# Mutating a nanobody against a Mov34/MPN/PAD-1 family protein

The target, a Mov34/MPN/PAD-1 family protein from Sphingomonadaceae: MAVILSSCIKAELLDWASKAGTEEVCGLLLGQGNEVEQAVLTQNVAESRTRHFEIDPKALLAANKASRSGGPQIVGYFHSHPDPVEPVPSDMDIASAANDGRYWLIIGCGEVKAWLPRPDGDGKIEAFEPVAIIEG

The starting binder, a nanobody (VHH) of 120 residues: EVQLVESGGGLVQPGGSLRLSCAASGFTSSIRWRAWFRQAPGKEREFVAESVKGLEADYGASVVGRFTMSRDDSKNTVYLQMNSLRAEDTAVYYCAAAKIGFGFLNIDYWGQGTLVTVSS

Predicted complex (target, then binder):
């Protein structure tokens, strides 16, 4: 299991996270299959942006519309864990995840790690599996 | 669970109008995204319209300007007003629903469909 991520996009994710102070950044990963071609920073519309993230619905709808018109697909999502919190899915991340087969990139402690939601027998997300990042 | 039921399909002449309804029942409190799709015989399912509470509706290129989607949240119902109908609008129309967020593109629920026939 692997996701392809260029060093340029990885640096961009790290830069956005470092500039957000104590707030979580979040956004969309666009591309095809397991290849991330672009990261799109979105407004975090969560009530408590220091502890949670929510991707702006306008951005989700715009990406969905572009995908329908032959543009890049949403291959994943990203968000950051501020402070010294490791880039590991939290209980809130698990509770928020959907069974959509999309990658989650989490930024924390100067690192980017990739994850994939794993459903249980009822389709609820039980855990995240680690995914290797391959520089492309 | 959520159940979606379409109604309002039928036979109409070109240039005519129809109004489709899609009522949702069950645990609907987390359902923010509602949409219409259609499938003509022998073709893939095509996006028609989508609505998120608090945002303007959006439309597929083939229907923009002719179709209007609206919602009545008190009845958990969405509507598709179809004007200036053409023969190529003949299809089975499906409504769809999903949670918005990370599962936005993973459509959780589909209706059974309602047939619209535009006689040429």
């Amino acid at each position: 299991m692997a996701v392809i991520l260029s060093s340029c996009i990885k640096a961009e994710l790290l830069d956005w996270a470092s500039k957000a102070g104590t707030e979580e950044v979040c956004g969309l990963l666009l591309g095809q299959g397991n290849e991330v071609e672009q990261a799109v920073l979105t407004q975090n519309v969560a009530e408590s942006r220091t502890r949670h993230f929510e991707i702006d619905p306008k951005a989700l709808l715009a990406a969905n519309k572009a995908s329908r018109s032959g543009g890049p697909q949403i291959v994943g999502y990203f968000h950051s864990h501020p402070d010294p919190v490791e880039p590991v899915p939290s209980d809130m991340d698990i509770a928020s995840a959907a069974n959509d087969g999309r990658y989650w990139l989490i930024i924390g402690c100067g690192e980017v790690k990739a994850w994939l939601p794993r459903p249980d027998g009822d389709g609820k997300i039980e855990a995240f599996e680690p995914v290797a990042i391959i520089e492309g | 669970e959520v159940q979606l039921v379409e109604s309002g399909g039928g036979l109409v002449q070109p240039g005519g109008s129809l109004r489709l309804s899609c009522a949702a029942s069950g645990f609907t409190s987390s359902i923010r995204w509602r949409a219409w799709f259609r499938q003509a015989p022998g073709k893939e399912r095509e996006f028609v319209a989508e609505s998120v509470k608090g945002l303007e509706a959006d439309y597929g290129a083939s229907v923009v300007g002719r179709f209007t989607m609206s919602r009545d949240d008190s009845k958990n119902t969405v509507y598709l007003q179809m004007n200036s109908l053409r023969a190529e609008d003949t299809a089975v129309y499906y409504c769809a629903a999903a949670k918005i967020g990370f599962g936005f593109l993973n459509i959780d629920y589909w209706g059974q469909g309602t047939l619209v026939t535009v006689s040429s």

Numbering runs sequentially along each chain and follows no antibody scheme. All structures and outcomes here are computed predictions, not laboratory measurements.

One part of the target site is a helix carrying nonpolar P57, L60 and L61, polar N64, and positively charged K58, K65 and R68. Nearby, target F53, Y77 and W104 form an aromatic patch with S96, and loops supply charged E54, D100 and R102. The starting binder meets the helix mainly through CDR2 and part of CDR3, and reaches the aromatic patch with its CDR3 residue F102. Each mutant is made from, and compared with, the best design so far, called the incumbent.

## D58Y/F102Y/G103L

Following D58Y/F102Y/G103L, how does the binder compare with the incumbent?

Prediction: It binds far worse, and the starting design stays. Originally, binder D58 forms salt bridges with target K65 and R68, binder F102 rests on the aromatic patch, and binder G103 grazes target A98 and D100. The mutations remove a complementary charge and add bulk to CDR3. The mutant cannot be placed reliably, so its contacts are unknown and no single mutation can be blamed.

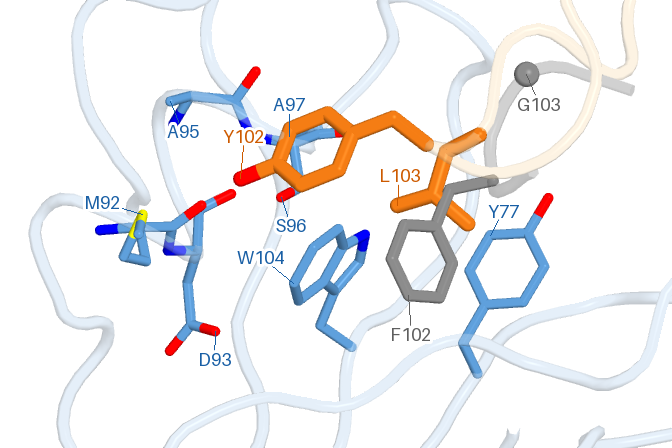
F102Y/G103L laid onto the earlier pose near target Y77, S96 and W104, with old side chains gray, new ones orange and target residues blue. Each close-up shows one of several predicted models, with close polar atoms joined by dashes; only those that persist from model to model count as bonds in the text.

## E50L

Should I expect E50L to boost binding?

Prediction: No, expect a decline, so E50 is kept. This CDR2 glutamate forms a salt bridge with target R68. Leucine has no charge to offer the arginine, which probably explains the loss, although the mutant's position on the target is too uncertain to inspect.

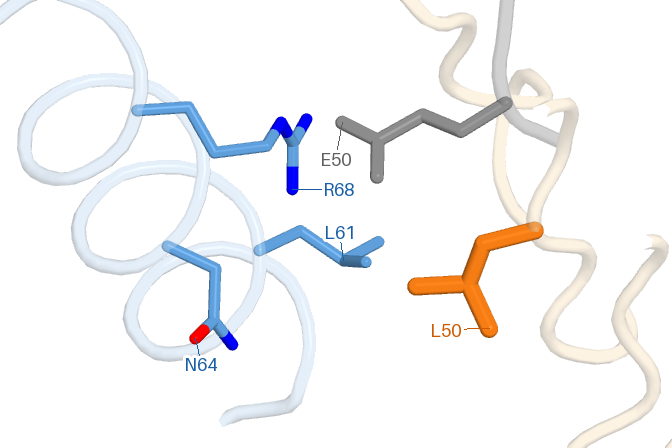
E50L beside target L61, N64 and R68.

## V52F

What effect does V52F have on affinity for the target?

Prediction: Affinity increases, and this mutant becomes the incumbent. In CDR2, valine lies against target L61, whereas phenylalanine spans both P57 and L61. Covering more of this nonpolar surface appears to outweigh two losses: the salt bridge from binder D58 to target R68, and the contact of binder I100 with target P57.

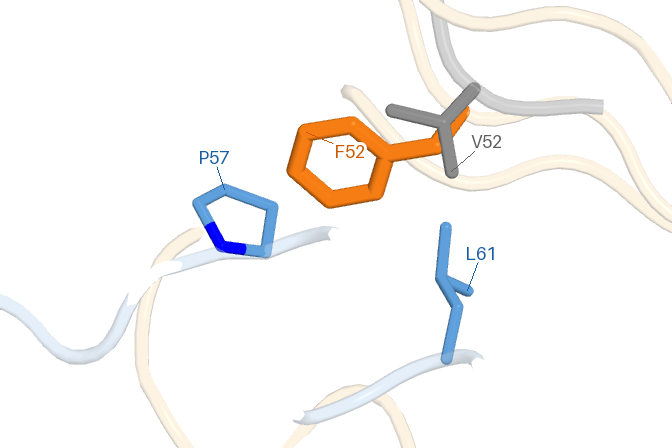
V52F with target P57 and L61.

## F102P

Is binding lower or higher after F102P?

Prediction: Higher, and F102P is carried forward. The phenylalanine contacts target F53, Y77, S96 and W104. Proline keeps F53 and S96, adds target E54, and makes a backbone-to-backbone hydrogen bond with target I55. Binder F104 also gains target S96, A97 and A98, while binder L105 leaves target N64. Proline restricts the backbone and may hold CDR3 in a shape that suits this surface.

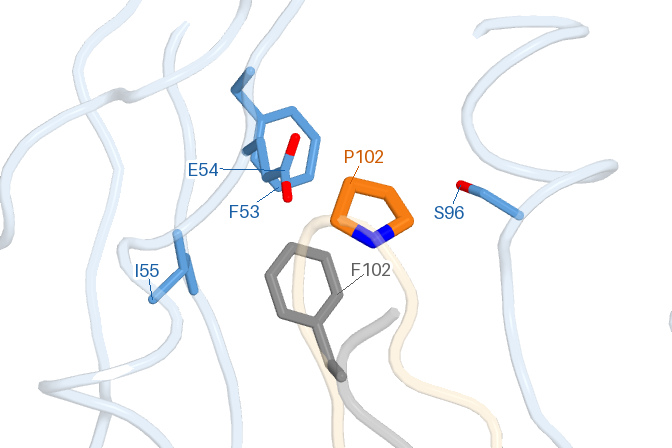
F102P near target F53, E54, I55 and S96, with the old binder laid onto the new pose.

## D58E

What does D58E do to the interaction with the target?

Prediction: It loosens the interaction, so D58 stays. The CDR2 aspartate both nestles against target K65 and forms a salt bridge with it, while glutamate keeps only the bridge. Since the charge is unchanged, the longer side chain seems to fit less well.

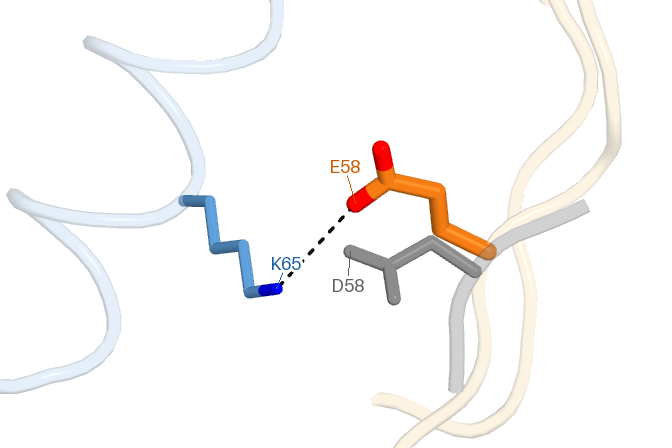
D58E next to target K65.

## F52I/G103S/F104E

Can the F52I/G103S/F104E mutant out-bind the incumbent?

Prediction: No, it falls far short and is dropped. Binder I52 still covers target P57 and L61, and binder S103 only brushes target R102. Binder position 104 trades packing against target Y77, S96, A97 and A98 for a salt bridge with R68. The binder shifts, and its P102 loses target F53, E54 and the hydrogen bond to I55. The new charge pair apparently cannot repay the disruption of CDR3, though each mutation's share is unknown.

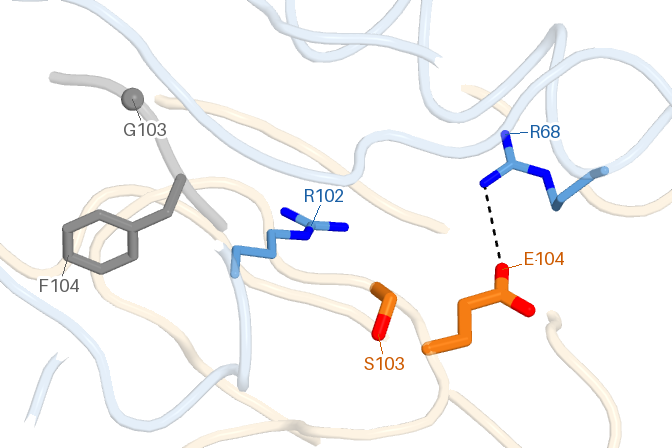
G103S/F104E near target R68 and R102, with the old binder laid onto the new pose.

## R34M/I100P/G103F

With R34M/I100P/G103F, how does the binder measure up to the incumbent?

Prediction: It binds better, and all three mutations are carried forward. Where binder G103 makes only glancing contact, F103 settles against target F53, Y77, S96 and W104, the patch once held by binder F102. Binder F104 moves from target Y77 to P57, L60 and L61, while binder P102 gives up target F53 and its bond to I55.

Filling the aromatic patch is a plausible source of the gain. Binder positions 34 and 100 make no lasting target contact in the mutant, but they could shape the loops, so the credit belongs to the set.

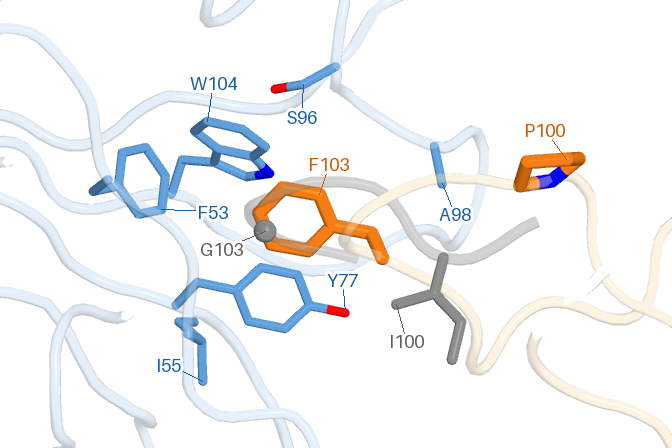
I100P/G103F near target F53, Y77, S96 and W104, with the old binder laid onto the new pose.

## F103L/F104Y/L105E

Should I expect F103L/F104Y/L105E to strengthen binding?

Prediction: No, expect a steep decline, and the incumbent stands. Binder L103 contacts target I55, Y77 and W104 but loses F53 and S96, and binder Y104 loses target L61. Binder E105 stays against target L60, with a hydrogen bond to N64 and a salt bridge to R102. Stripping water from the new polar groups may cost more than these bonds return, but the mutations are not separated here.

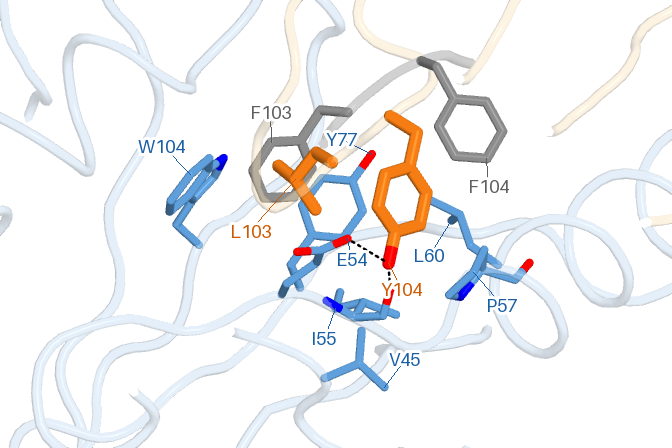
F103L/F104Y among target I55, P57, L60, Y77 and W104.

## W33Y

How does W33Y affect affinity?

Prediction: Affinity decreases, so W33 remains. This CDR1 tryptophan hardly reaches target L61, while tyrosine presses against it. Although other contacts also appear, binder F52 loses target L61, binder P102 loses target E54, and binder F103 loses target S96. The tryptophan may help by positioning the binder residues around it.

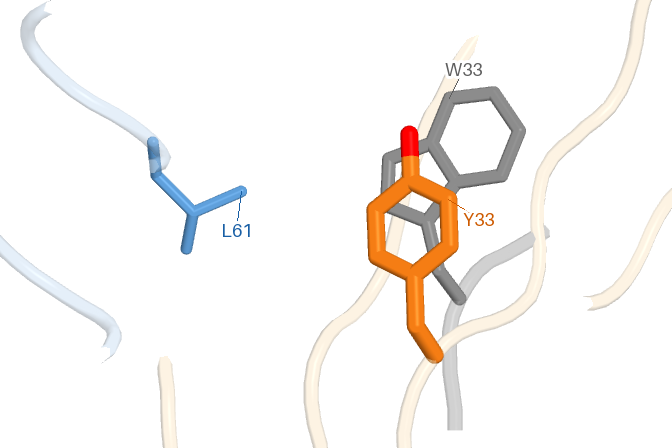
W33Y beside target L61.

## D108A

Does binding end up lower or higher after D108A?

Prediction: Lower, and D108 is retained. Neither aspartate nor alanine at this CDR3 position stays in contact with the target, so the contacts do not explain the result. An effect on loop shape or overall charge is possible.

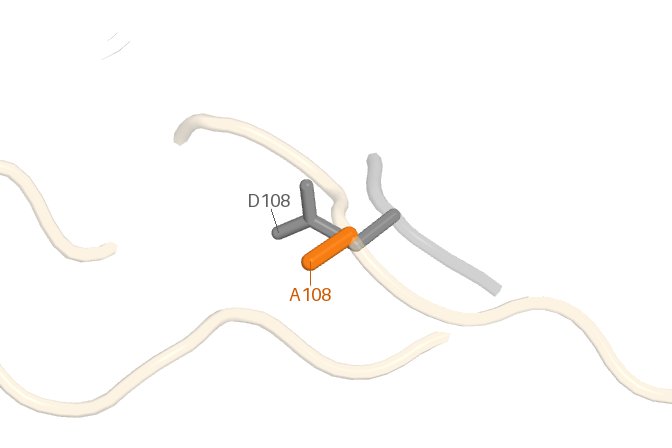
D108A, with no target residue close enough to be drawn.

## F52I/F103Y/L105T

What does F52I/F103Y/L105T do to the interaction?

Prediction: It loosens the interaction greatly, and the incumbent stays. Binder I52 keeps target P57 and L61. Binder Y103 holds target Y77 and W104 and hydrogen-bonds to the backbone of target A98, but loses F53 and S96. Binder T105 exchanges leucine's packing against target L60 and N64 for a hydrogen bond to Y77. For this combination, added hydrogen bonds seem a poor substitute for nonpolar bulk.

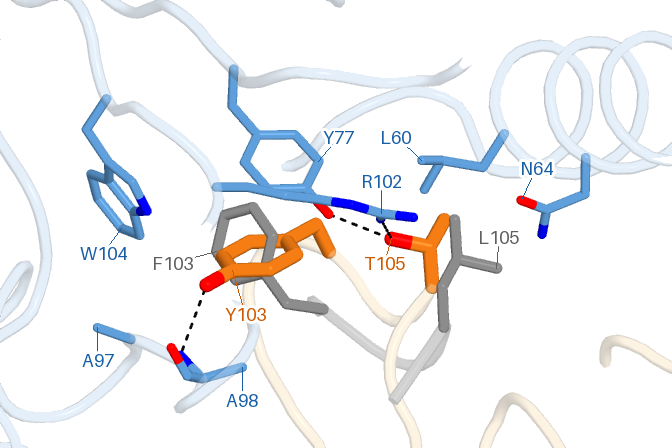
F103Y/L105T with target L60, N64, Y77, A98 and W104.

## A98G

Can the binder with A98G out-bind the incumbent?

Prediction: No, it roughly ties, and the alanine is kept. Binder position 98, in CDR3, has no persistent target contact with either residue, which fits the small consequence of removing its methyl group.

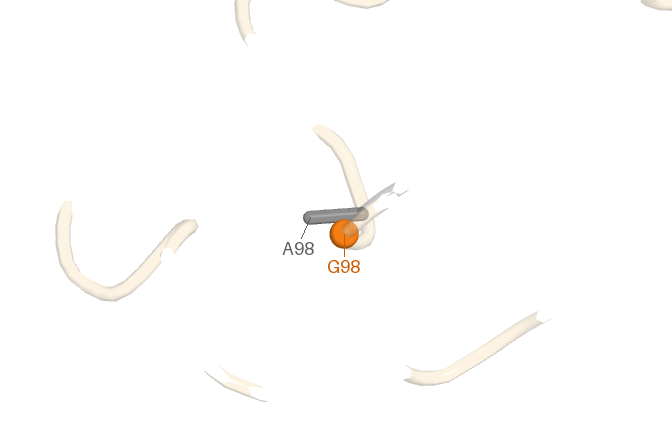
Binder A98G, with no target residue near enough to show.

## K53R

Following K53R, how does binding compare with the incumbent's?

Prediction: The mutant binds comparably and is not adopted. The swap preserves a positive charge in CDR2, and neither side chain engages the target steadily.

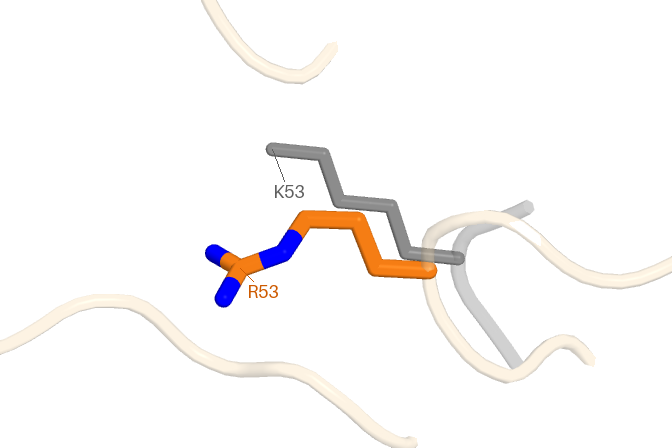
Binder K53R, with no target residue within drawing distance.

## K53R/F103G/L105I

Is K53R/F103G/L105I likely to boost binding?

Prediction: No, expect a decline, leaving the incumbent in place. Binder G103 offers a backbone hydrogen bond to target Y77 but has no ring to cover the aromatic patch. Binder I105 keeps target N64 and loses L60. Binder R53 still has no stable contact and changes little on its own, so the lost CDR3 packing is the likelier cause.

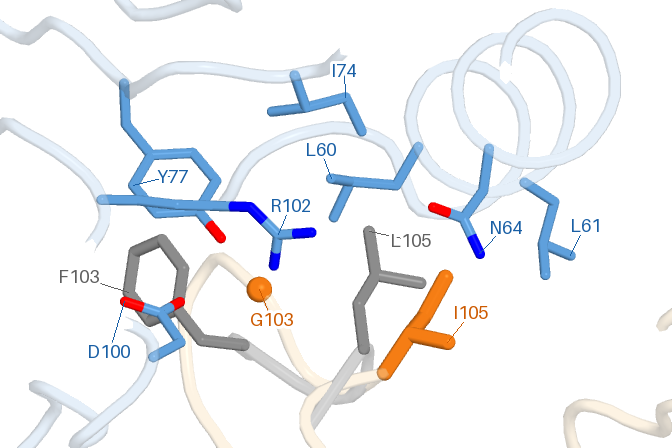
F103G/L105I near target L60, N64, I74 and Y77.

## F103D

What is the effect of F103D on affinity?

Prediction: Affinity decreases, and F103 stays. The binder shifts, and its aspartate loses target F53, S96 and W104. It touches and hydrogen-bonds to target Y77 and forms a salt bridge with target R102, but also sits near the like charge of target D100. Lost nonpolar contact and repulsion probably outweigh the new bonds.

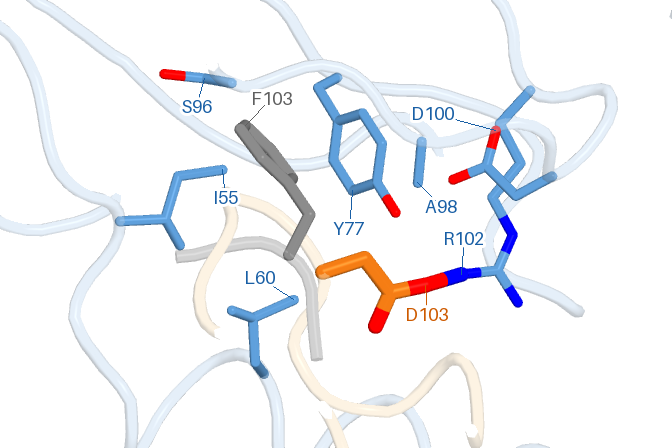
F103D with target Y77, S96, D100 and R102.

## F104S

Is binding lower or higher with F104S?

Prediction: Lower, so F104 is kept. The binder's phenylalanine covers target P57, L60 and L61, whereas serine merely skims target L60, Y77, A98 and D100. Binder L105 also loses target N64. Binder P102 regains target F53 and the hydrogen bond to I55, but this apparently cannot replace a ring on the nonpolar face of the helix.

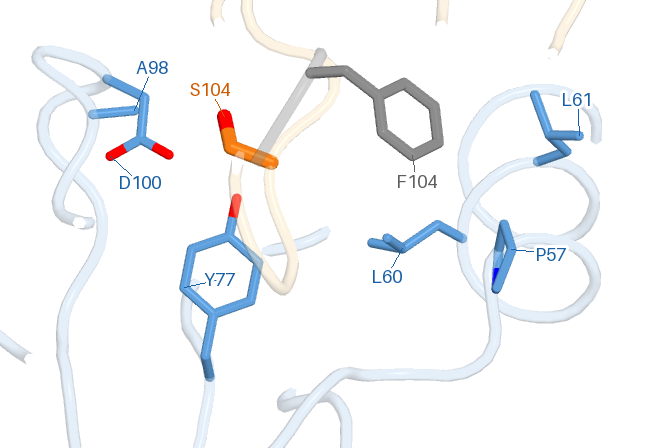
F104S near target P57, L60, L61 and Y77.

## F103L

What does F103L do to the interaction?

Prediction: Nothing notable. The interaction holds, and the incumbent keeps F103. Leucine retains target Y77 and W104 while losing F53 and S96, which suggests that nonpolar contact with the first two matters more than an aromatic ring. It also points to F104Y, L105E or the combined changes, rather than F103L alone, as the problem in F103L/F104Y/L105E.

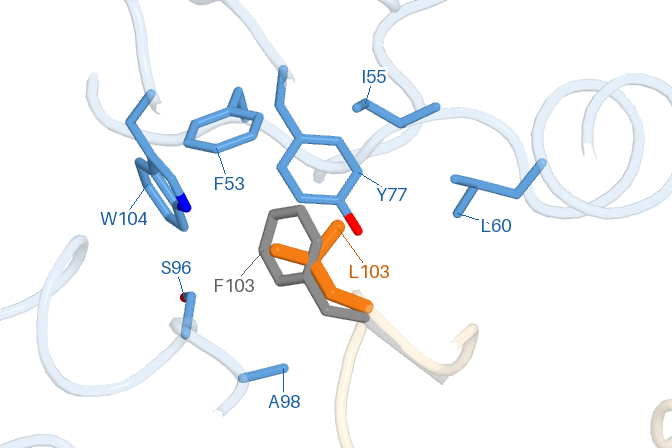
F103L among target F53, Y77, S96 and W104.

## D58R

Can the D58R mutant out-bind the incumbent?

Prediction: No, it falls far short, and D58 remains. In the incumbent, this aspartate lies against target K65 and forms salt bridges with both K65 and R68. Arginine would bring a positive charge to two others. Repulsion is the likely explanation, though the mutant has no dependable modelled placement to confirm it.

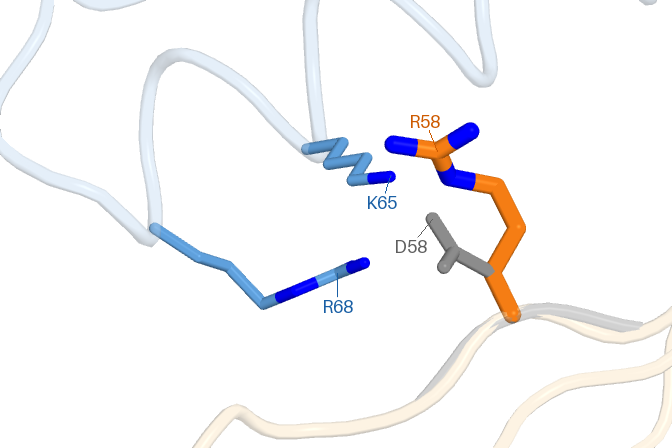
D58R laid onto the earlier pose beside target K65 and R68.

## The design with R34M/V52F/I100P/F102P/G103F

The best design overall has this sequence: EVQLVESGGGLVQPGGSLRLSCAASGFTSSIRWMAWFRQAPGKEREFVAESFKGLEADYGASVVGRFTMSRDDSKNTVYLQMNSLRAEDTAVYYCAAAKPGPFFLNIDYWGQGTLVTVSS

It is predicted to bind far better than the starting nanobody, and its interface is modelled with confidence.

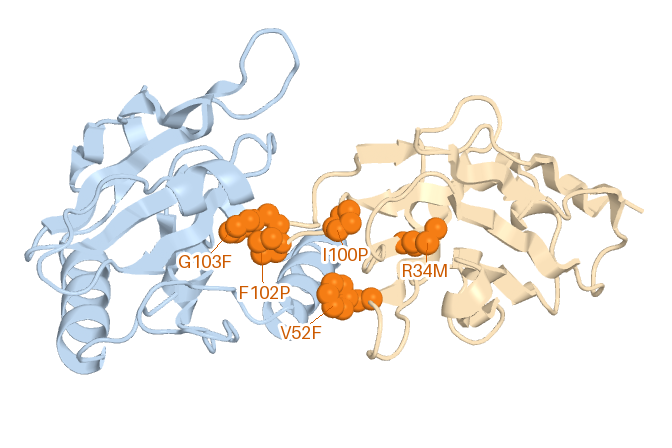
The whole final complex, with the target pale blue, the binder pale orange and the side chains of R34M/V52F/I100P/F102P/G103F as orange spheres.

## What does this target want from a binder?

The predictions favor a nonpolar CDR3 surface. At binder position 102, they prefer proline to phenylalanine, and in the final design it lies against target E54 and S96. Binder 103 is best served by phenylalanine or leucine against target Y77 and W104, and binder 104 by phenylalanine across target P57, L60 and L61. Leucine at binder 105 appears to suit target L60 and N64, although its replacements all come with other mutations.

In CDR2, they favor phenylalanine over valine at binder 52, covering target P57 and L61, along with acids facing the positive side of the helix. Binder E50 pairs with target R68, and binder D58 with target K65 and R68, where even glutamate does worse. Binder R32, F47 and N106 meet target E54, R68 and D100 respectively, but their importance is untested.

The predictions disfavor removing or reversing the acidic charges at binder 50 and 58, putting aspartate at 103 or serine at 104, and generally trading CDR3 packing for new polar bonds. They also favor keeping binder W33 and D108, which seem to matter despite having little or no contact with the target.